Target, a transcriptional repressor from Mucilaginibacter (possibly a single domain of it): MNYQTQIHRASKSRLTEKQKEYNRVNDLIVEFINTLTDTKDAEFLWLEITKKGYKMSITSFYSRLKKLVEAGLIIKIHVANNKFVYKSTLY

Starting nanobody (VHH): QLQLVESGGGLVQAGGSLRLSCTASGRAYLMGWFRQGPGKEREFVALINLRIDRTYYADSVKGRFTISRDNAKNTLYLQMNSLKSEDTAVYYCAASQNPGEMTEAVLYWGKGTRVTVSS

Predicted complex (target, then binder):
């Protein structure tokens, strides 16, 4: 199950190329997190996605993580004071 | 409103074992345990994803603690083995009705049960 399958759209007759690319990058983020058997913080995940050629601000990346958590595709855990980690729903 | 009631805390010698229980009044997607030691912030211990029966542990407890559940009794357990003085804390049961989130923004909490590990 991926982000495109989990999200609901106001109009299903068309997607912009920008929206399609947004969804594809979100799917790639989920796929990457699903290769991890341990948790990682957002900065680690952001740096790894950047190495893969998907450049975005850290703020934009946090927004994407928030949407993926809301969709139930990844799990956000508050592990300690002001520290959050993310994990796959598969492991 | 989801309610959680812990039990099983107490005094135990270092190297000993203790089992905590948490009975829930309703259903959740994620359940787990947090703890707060003296003078410390509350910290994550373990979770179980109730939909797929998968578990995850903080590094400090891996290999010593086991989280499990009994669906018939709507009860969560934390088996704590090889206890150390640094495990001394109030242990809190927590539950989320949000499948992607184990954070204070969404968690329901029990009142806690005290565990004291003596040397």

The site centres on a target strand running from I75 to A80. Binder G100 and M102 form backbone hydrogen bonds with target K76, M102 also with H78, and binder F44 with V79. Binder F44, L47, Y56 and M102 gather around the target's hydrophobic I77, while binder L30 covers I75.

Residues are numbered sequentially along each chain, not by an antibody scheme. Nothing here is measured: the structures and binding outcomes are all predictions. Each design is made from, and ranked against, the best so far, called the reference.

Q: How does R54→K compare with the starting nanobody?

A: It is predicted to bind better and becomes the reference. R54 only grazes target L90 and Y91, whereas K54 rests against Y91. Lysine keeps the positive charge, and its slimmer tip may fit more easily beside the aromatic ring.

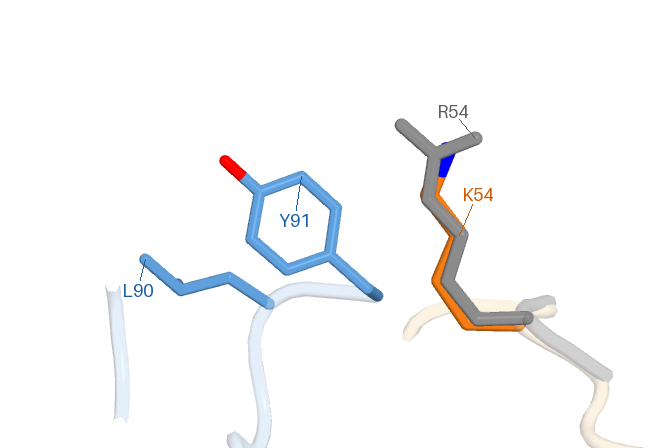
R54→K beside target L90 and Y91, with the old side chain gray, the new one orange and target residues blue. Throughout, dashed lines are the polar contacts of just the one model drawn; some don't hold up in repeat predictions, and the text doesn't count them.

Q: What do N98→S and E104→D do together?

A: The design is predicted to bind more tightly, and both changes are kept. Position 98 gives up a faint contact with target V69, while 104 still brushes target H78. Elsewhere, binder E41 gains a hydrogen bond to target N81. That bond may help, but neither shortened side chain can be credited separately.

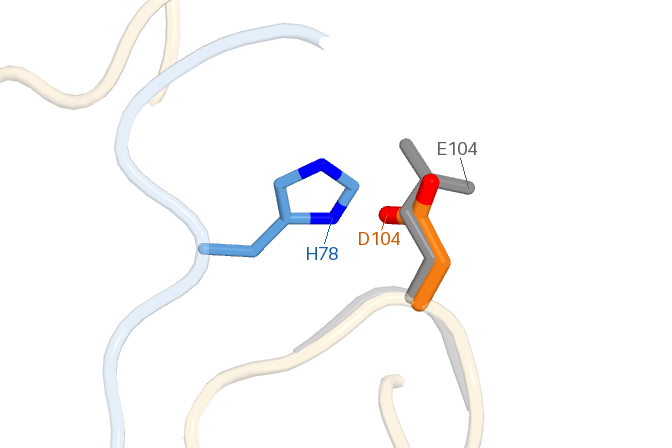
E104→D beside target H78.

Q: What follows from M102→F?

A: This design is predicted to bind better, so F102 carries forward. Like methionine, it forms backbone hydrogen bonds with target K76 and H78 and lies against I77. The partners are unchanged, but a rigid ring may cover I77 better than a flexible chain does.

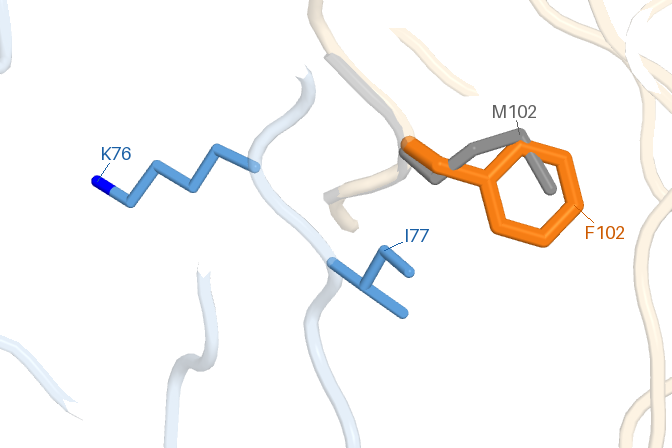
M102→F with target K76 and I77.

Q: How does a design with Y56→F, E101→Y, F102→Y and D104→E fare?

A: It is predicted to bind far worse, and the reference stands. In the reference, Y56 hydrogen-bonds to target T39, E101 skims target V69 and K76, F102 pairs with the target strand, and D104 meets its H78. The variant cannot be placed reliably. Removing the hydroxyl at 56 or crowding the strand could each contribute.

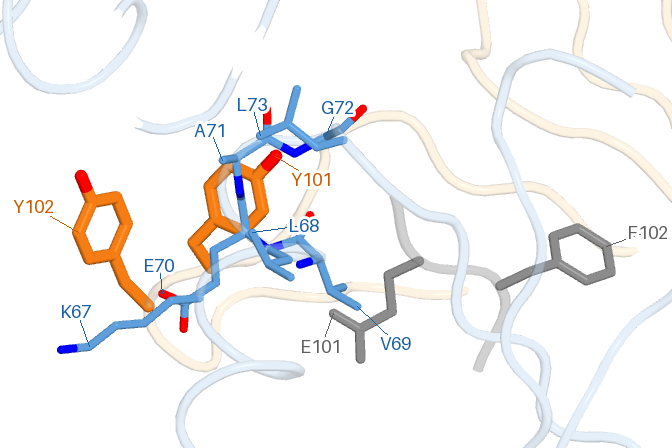
E101→Y and F102→Y, overlaid on the reference pose, with target K67 through L73.

Q: What happens with P99→A and G100→K?

A: The nanobody is predicted to bind much more weakly, so neither is kept. P99 lightly touches target G72 and I75, and G100 bonds to the backbone of target K76; after the changes, no dependable complex emerges. Proline restricts a backbone and glycine permits unusual turns, so losing either might reshape the loop.

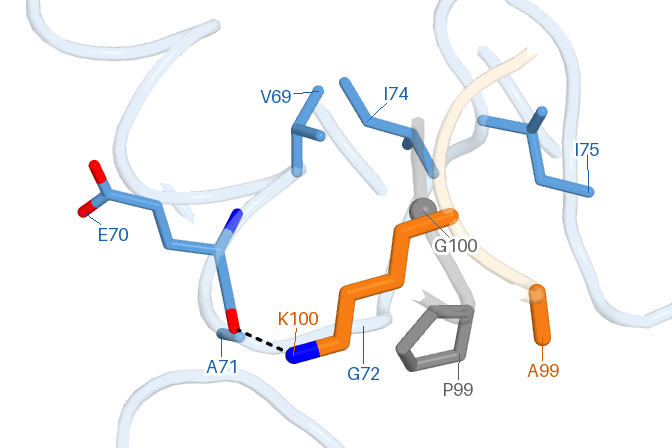
G100→K and P99→A with target V69, E70, A71, G72, I74 and I75.

Q: What is the effect of F102→I?

A: The design is predicted to bind far worse, and F102 stays. With isoleucine the placement is uncertain, so the contacts with target K76, I77 and H78 cannot be traced. Hydrophobicity alone seems insufficient: isoleucine branches next to the backbone and may lack the reach of methionine or phenylalanine.

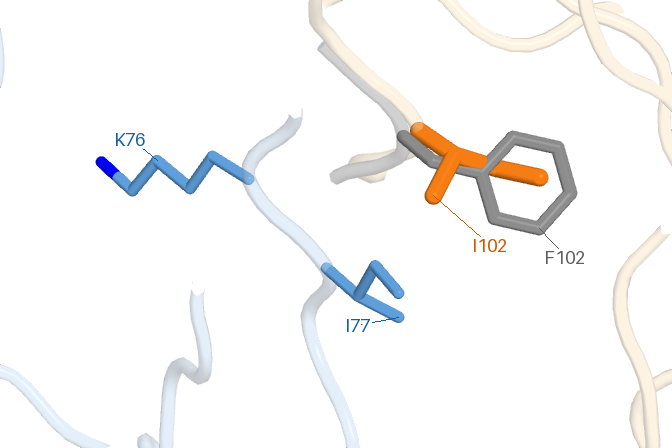
F102→I with target K76 and I77.

Q: Where does V106→T rank?

A: Predicted to bind more weakly, it is set aside. Neither valine nor the similarly shaped but polar threonine keeps contact with the target, so the contacts do not explain the loss.

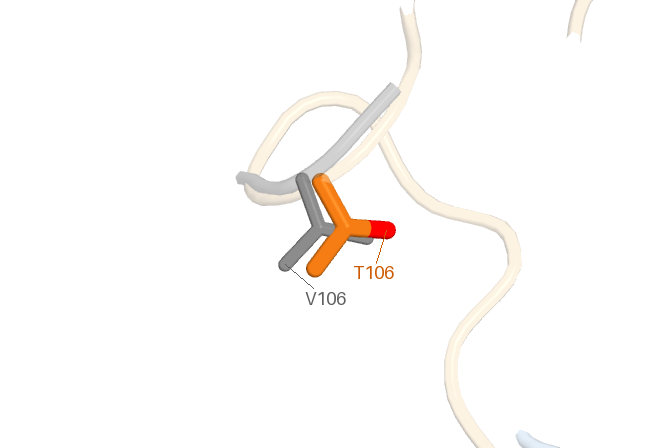
V106→T, with no target residue near enough to draw.

Q: What comes of pairing Y56→F with G100→F?

A: The pair is predicted to bind far worse and is dropped. Y56 hydrogen-bonds to target T39 and lies against T39, I77 and K87, while G100 pairs with target K76. The variant has no trustworthy placement. Either the missing hydroxyl or a bulky ring at the tight backbone contact could be responsible.

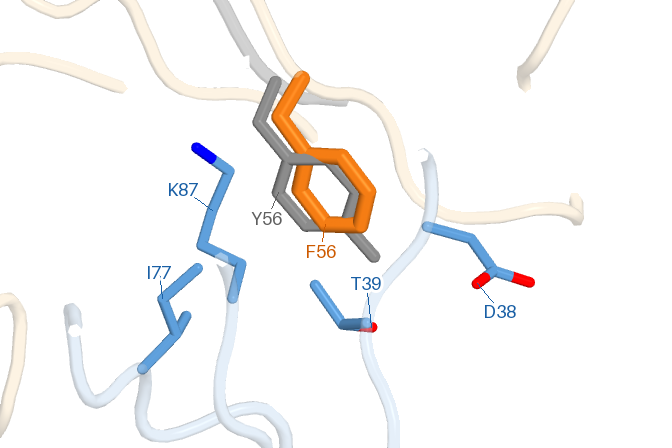
Y56→F among target D38, T39, I77 and K87.

Q: How does the nanobody respond to L47→T?

A: It is predicted to bind far more weakly, and L47 remains. Leucine sits snugly against target I77, which threonine scarcely reaches. The shorter, more polar side chain probably leaves a gap in the hydrophobic cluster there.

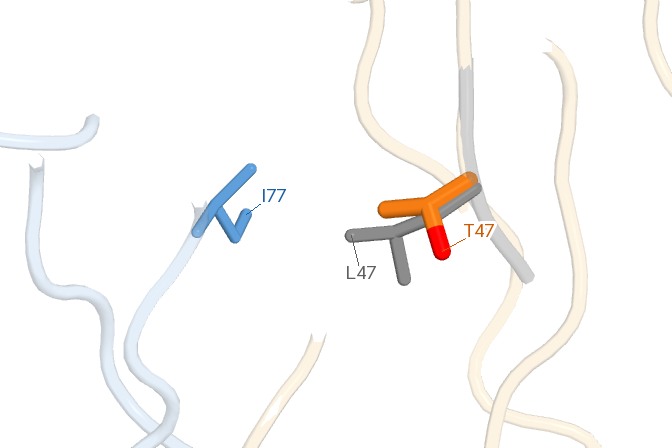
L47→T beside target I77.

Q: What does P99→N do?

A: This design is predicted to bind much worse, leaving the reference in place. Both residues make only glancing contact with target G72 and I75, so the contacts offer no explanation.

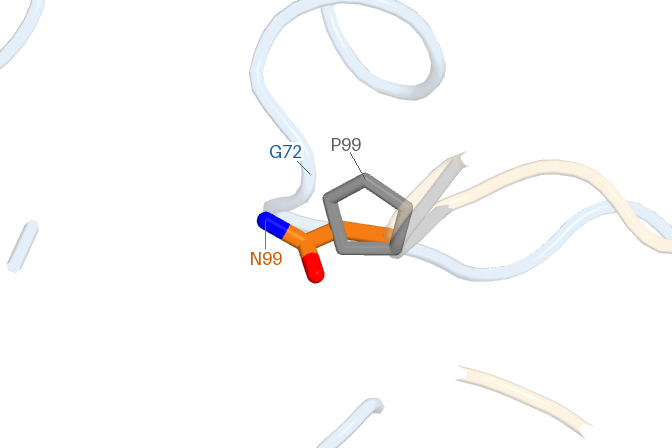
P99→N beside target G72.

Q: What does P99→K do?

A: Predicted binding is about the same, and proline is retained. Lysine brushes target Q6, V69, A71 and G72, where proline brushes G72 and I75. Elsewhere, binder N49 settles against target I75 and binder I52 against target T89. These gains may offset any cost of losing the ring, so proline does not appear indispensable.

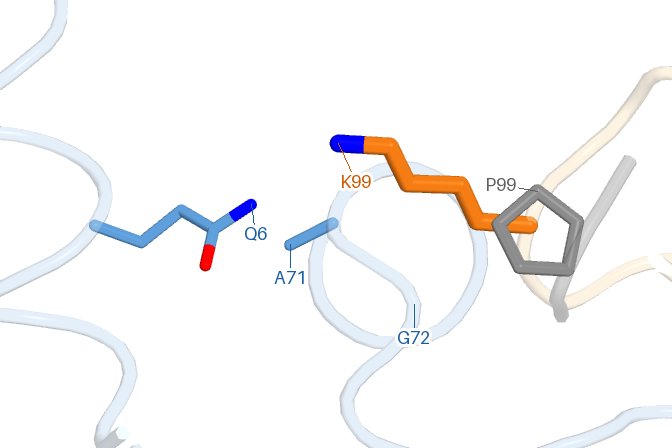
P99→K with target Q6, A71 and G72.

Q: How does L50→I compare with the reference?

A: The two are predicted to bind about equally, so L50 stays. Neither isomer has a lasting contact with the target. Binder E41 picks up a hydrogen bond to the backbone of target N81, without evident benefit.

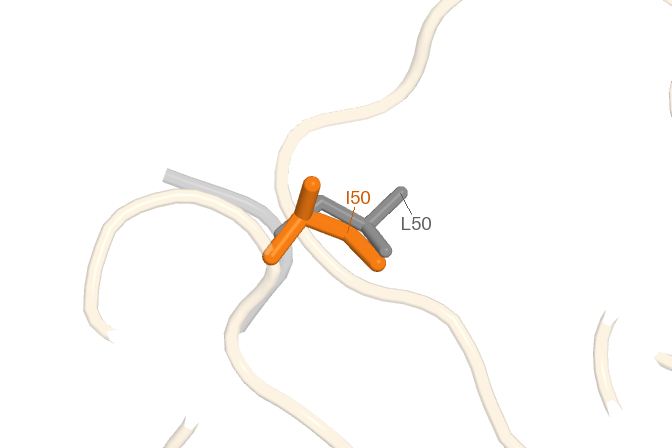
L50→I, with no target residue close enough to show.

Q: What results from N49→Q and T103→Q?

A: The design is predicted to bind far more weakly and is not kept. N49 only skims target I75 and T89, but T103 nestles among target K76, H78 and F84. The variant's position is unresolved. Glutamine may be too long for the niche at 103, though the change at 49 could matter too.

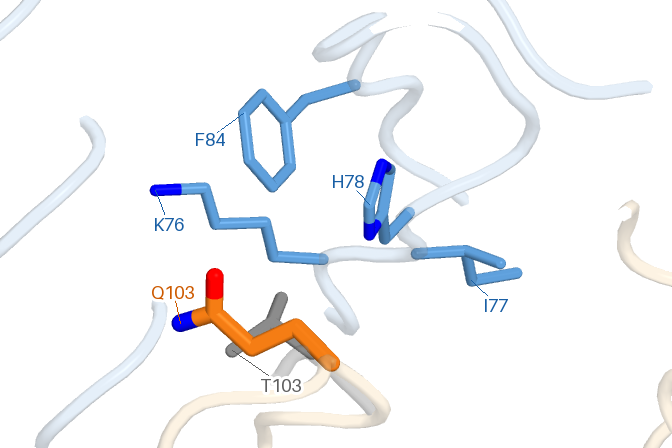
T103→Q with target K76, I77, H78 and F84.

Q: How do I52→V, F102→L, T103→V and D104→E fare together?

A: This combination is predicted to bind far worse, and the reference holds. I52 grazes target T89, while binder 102 to 104 lie along target K76 to H78, with T103 also reaching F84. No reliable complex is modelled for the variant. Each change is fairly conservative, but together they remove a ring and a hydroxyl and lengthen an acid in a segment that seems closely fitted.

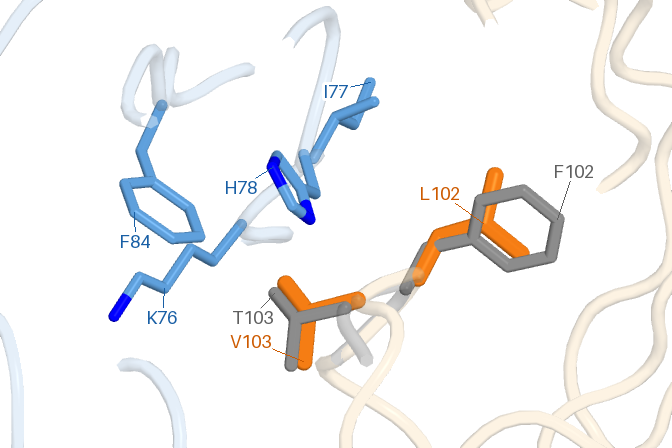
T103→V and F102→L with target K76, I77, H78 and F84.

Q: What does E101→Y do on its own?

A: The nanobody is predicted to bind much more weakly, so E101 stays. Glutamate only lightly touches target V69 and K76, yet tyrosine leaves the placement uncertain. The negative charge may complement K76, or the ring may be too bulky. This change could suffice to explain the earlier loss in the design containing it, without clearing its companions.

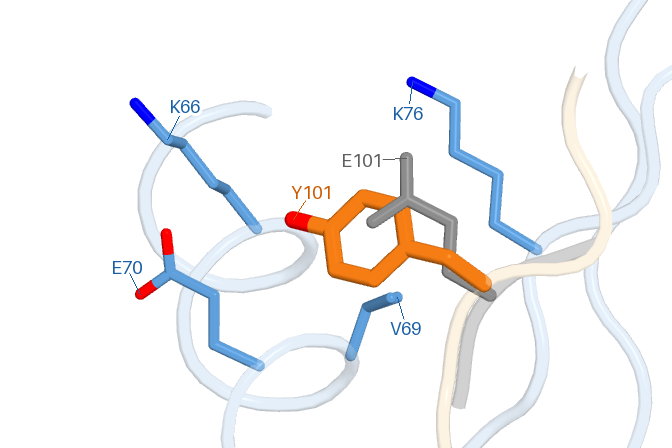
E101→Y with target K66, V69, E70 and K76.

Q: What happens with L30→N and G100→S?

A: Predicted to bind far worse, this design is set aside. L30 covers target I75 and G100 bonds to target K76, but the variant cannot be positioned with confidence. Asparagine is a poor partner for a hydrophobic side chain, and even serine may constrain a glycine turn; the two effects cannot be separated.

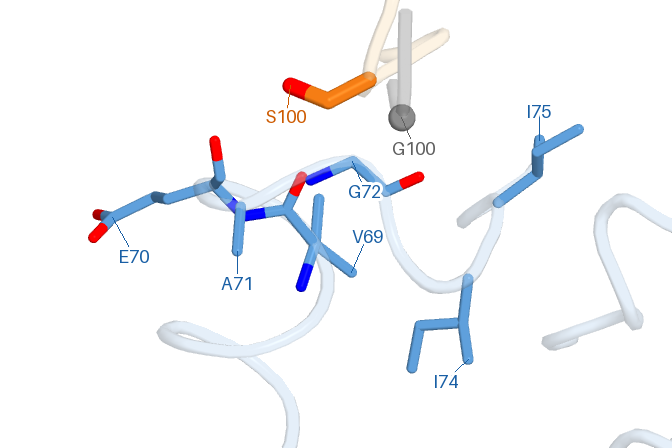
G100→S, overlaid on the reference pose, with target V69, E70, A71, G72, I74 and I75.

Q: How does a design with Y29→N, N49→D, I52→V and D53→G fare?

A: It is predicted to bind more tightly and becomes the reference. D49 sits against target I75, which N49 only grazes. Position 52 still brushes target T89, and 29 and 53 have no persistent target contact before or after. Binder K54 also gains packing with target L90, and binder P99 with target G72. The binder may be seated more closely, but no single change can claim the gain.

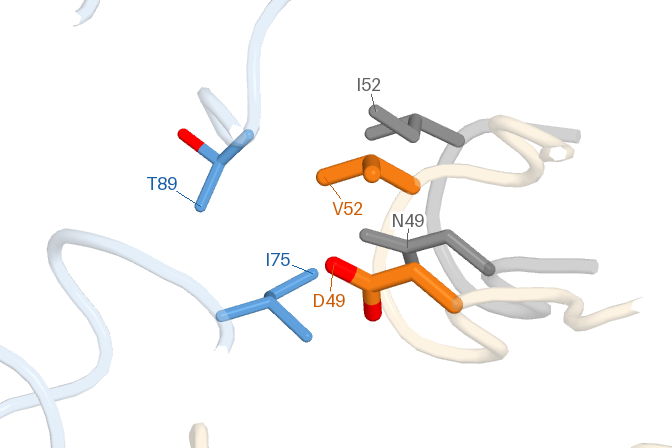
N49→D and I52→V with target I75 and T89.

Q: What comes of T55→F with P99→N?

A: Predicted binding is essentially unchanged, and neither is adopted. T55 skims target K87 and Y91, and F55 only Y91. N99 trades proline's packing against target G72 for a hydrogen bond to the backbone of target E70. That bond may explain why asparagine is tolerated here despite its earlier cost, though both the reference and position 55 now differ.

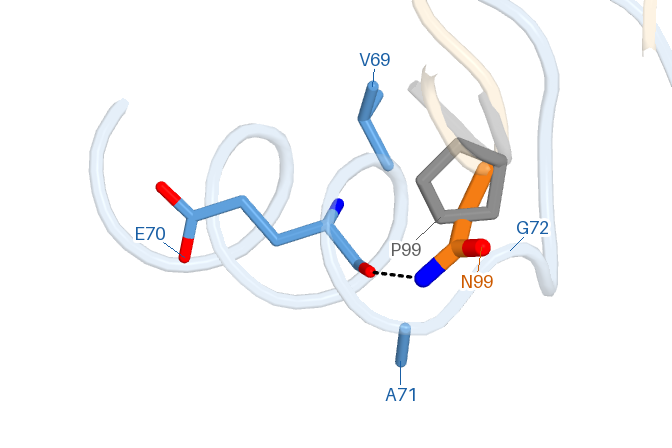
P99→N with target V69, E70, A71 and G72.

The best design overall carries Y29→N, N49→D, I52→V, D53→G, R54→K, N98→S, M102→F and E104→D. It is predicted to bind far better than the start, with a confidently modelled interface.

Final nanobody: QLQLVESGGGLVQAGGSLRLSCTASGRANLMGWFRQGPGKEREFVALIDLRVGKTYYADSVKGRFTISRDNAKNTLYLQMNSLKSEDTAVYYCAASQSPGEFTDAVLYWGKGTRVTVSS

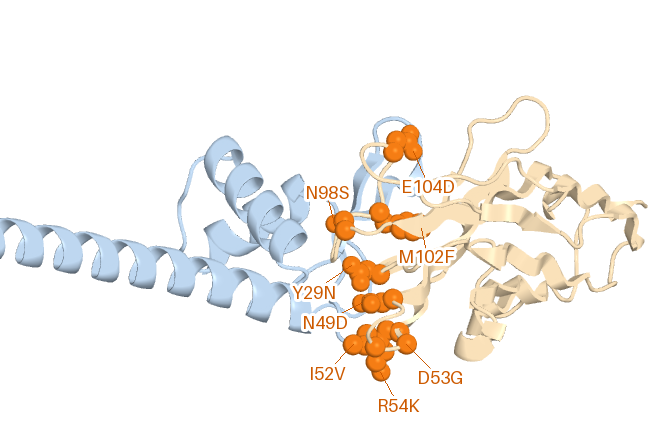
The whole final complex, with the target pale blue, the binder pale orange and side chains that differ from the start as orange spheres.

The predictions favor a binder that pairs its backbone with the target strand through positions 44, 100 and 102, and covers that strand's hydrophobic side chains. Binder F44, L47, Y56 and F102 surround target I77, while binder L30 and D49 meet I75. Single changes support phenylalanine at 102, leucine at 47, glutamate at 101, valine at 106 and lysine at 54, the last beside target L90 and Y91. Glycine at 100, compact threonine at 103 and the tyrosine at 56, which hydrogen-bonds to target D38 and T39, also look worth keeping, though they are only altered alongside other changes.

The predictions disfavor a short polar residue at 47, isoleucine at 102, tyrosine at 101 and, less strongly, threonine at 106. Position 50 accepts isoleucine, and tolerance at 99 depends on the residue and its surroundings. Binder 100 to 103 calls for the most care, since every design that alters this stretch, apart from M102→F, is predicted to bind far worse.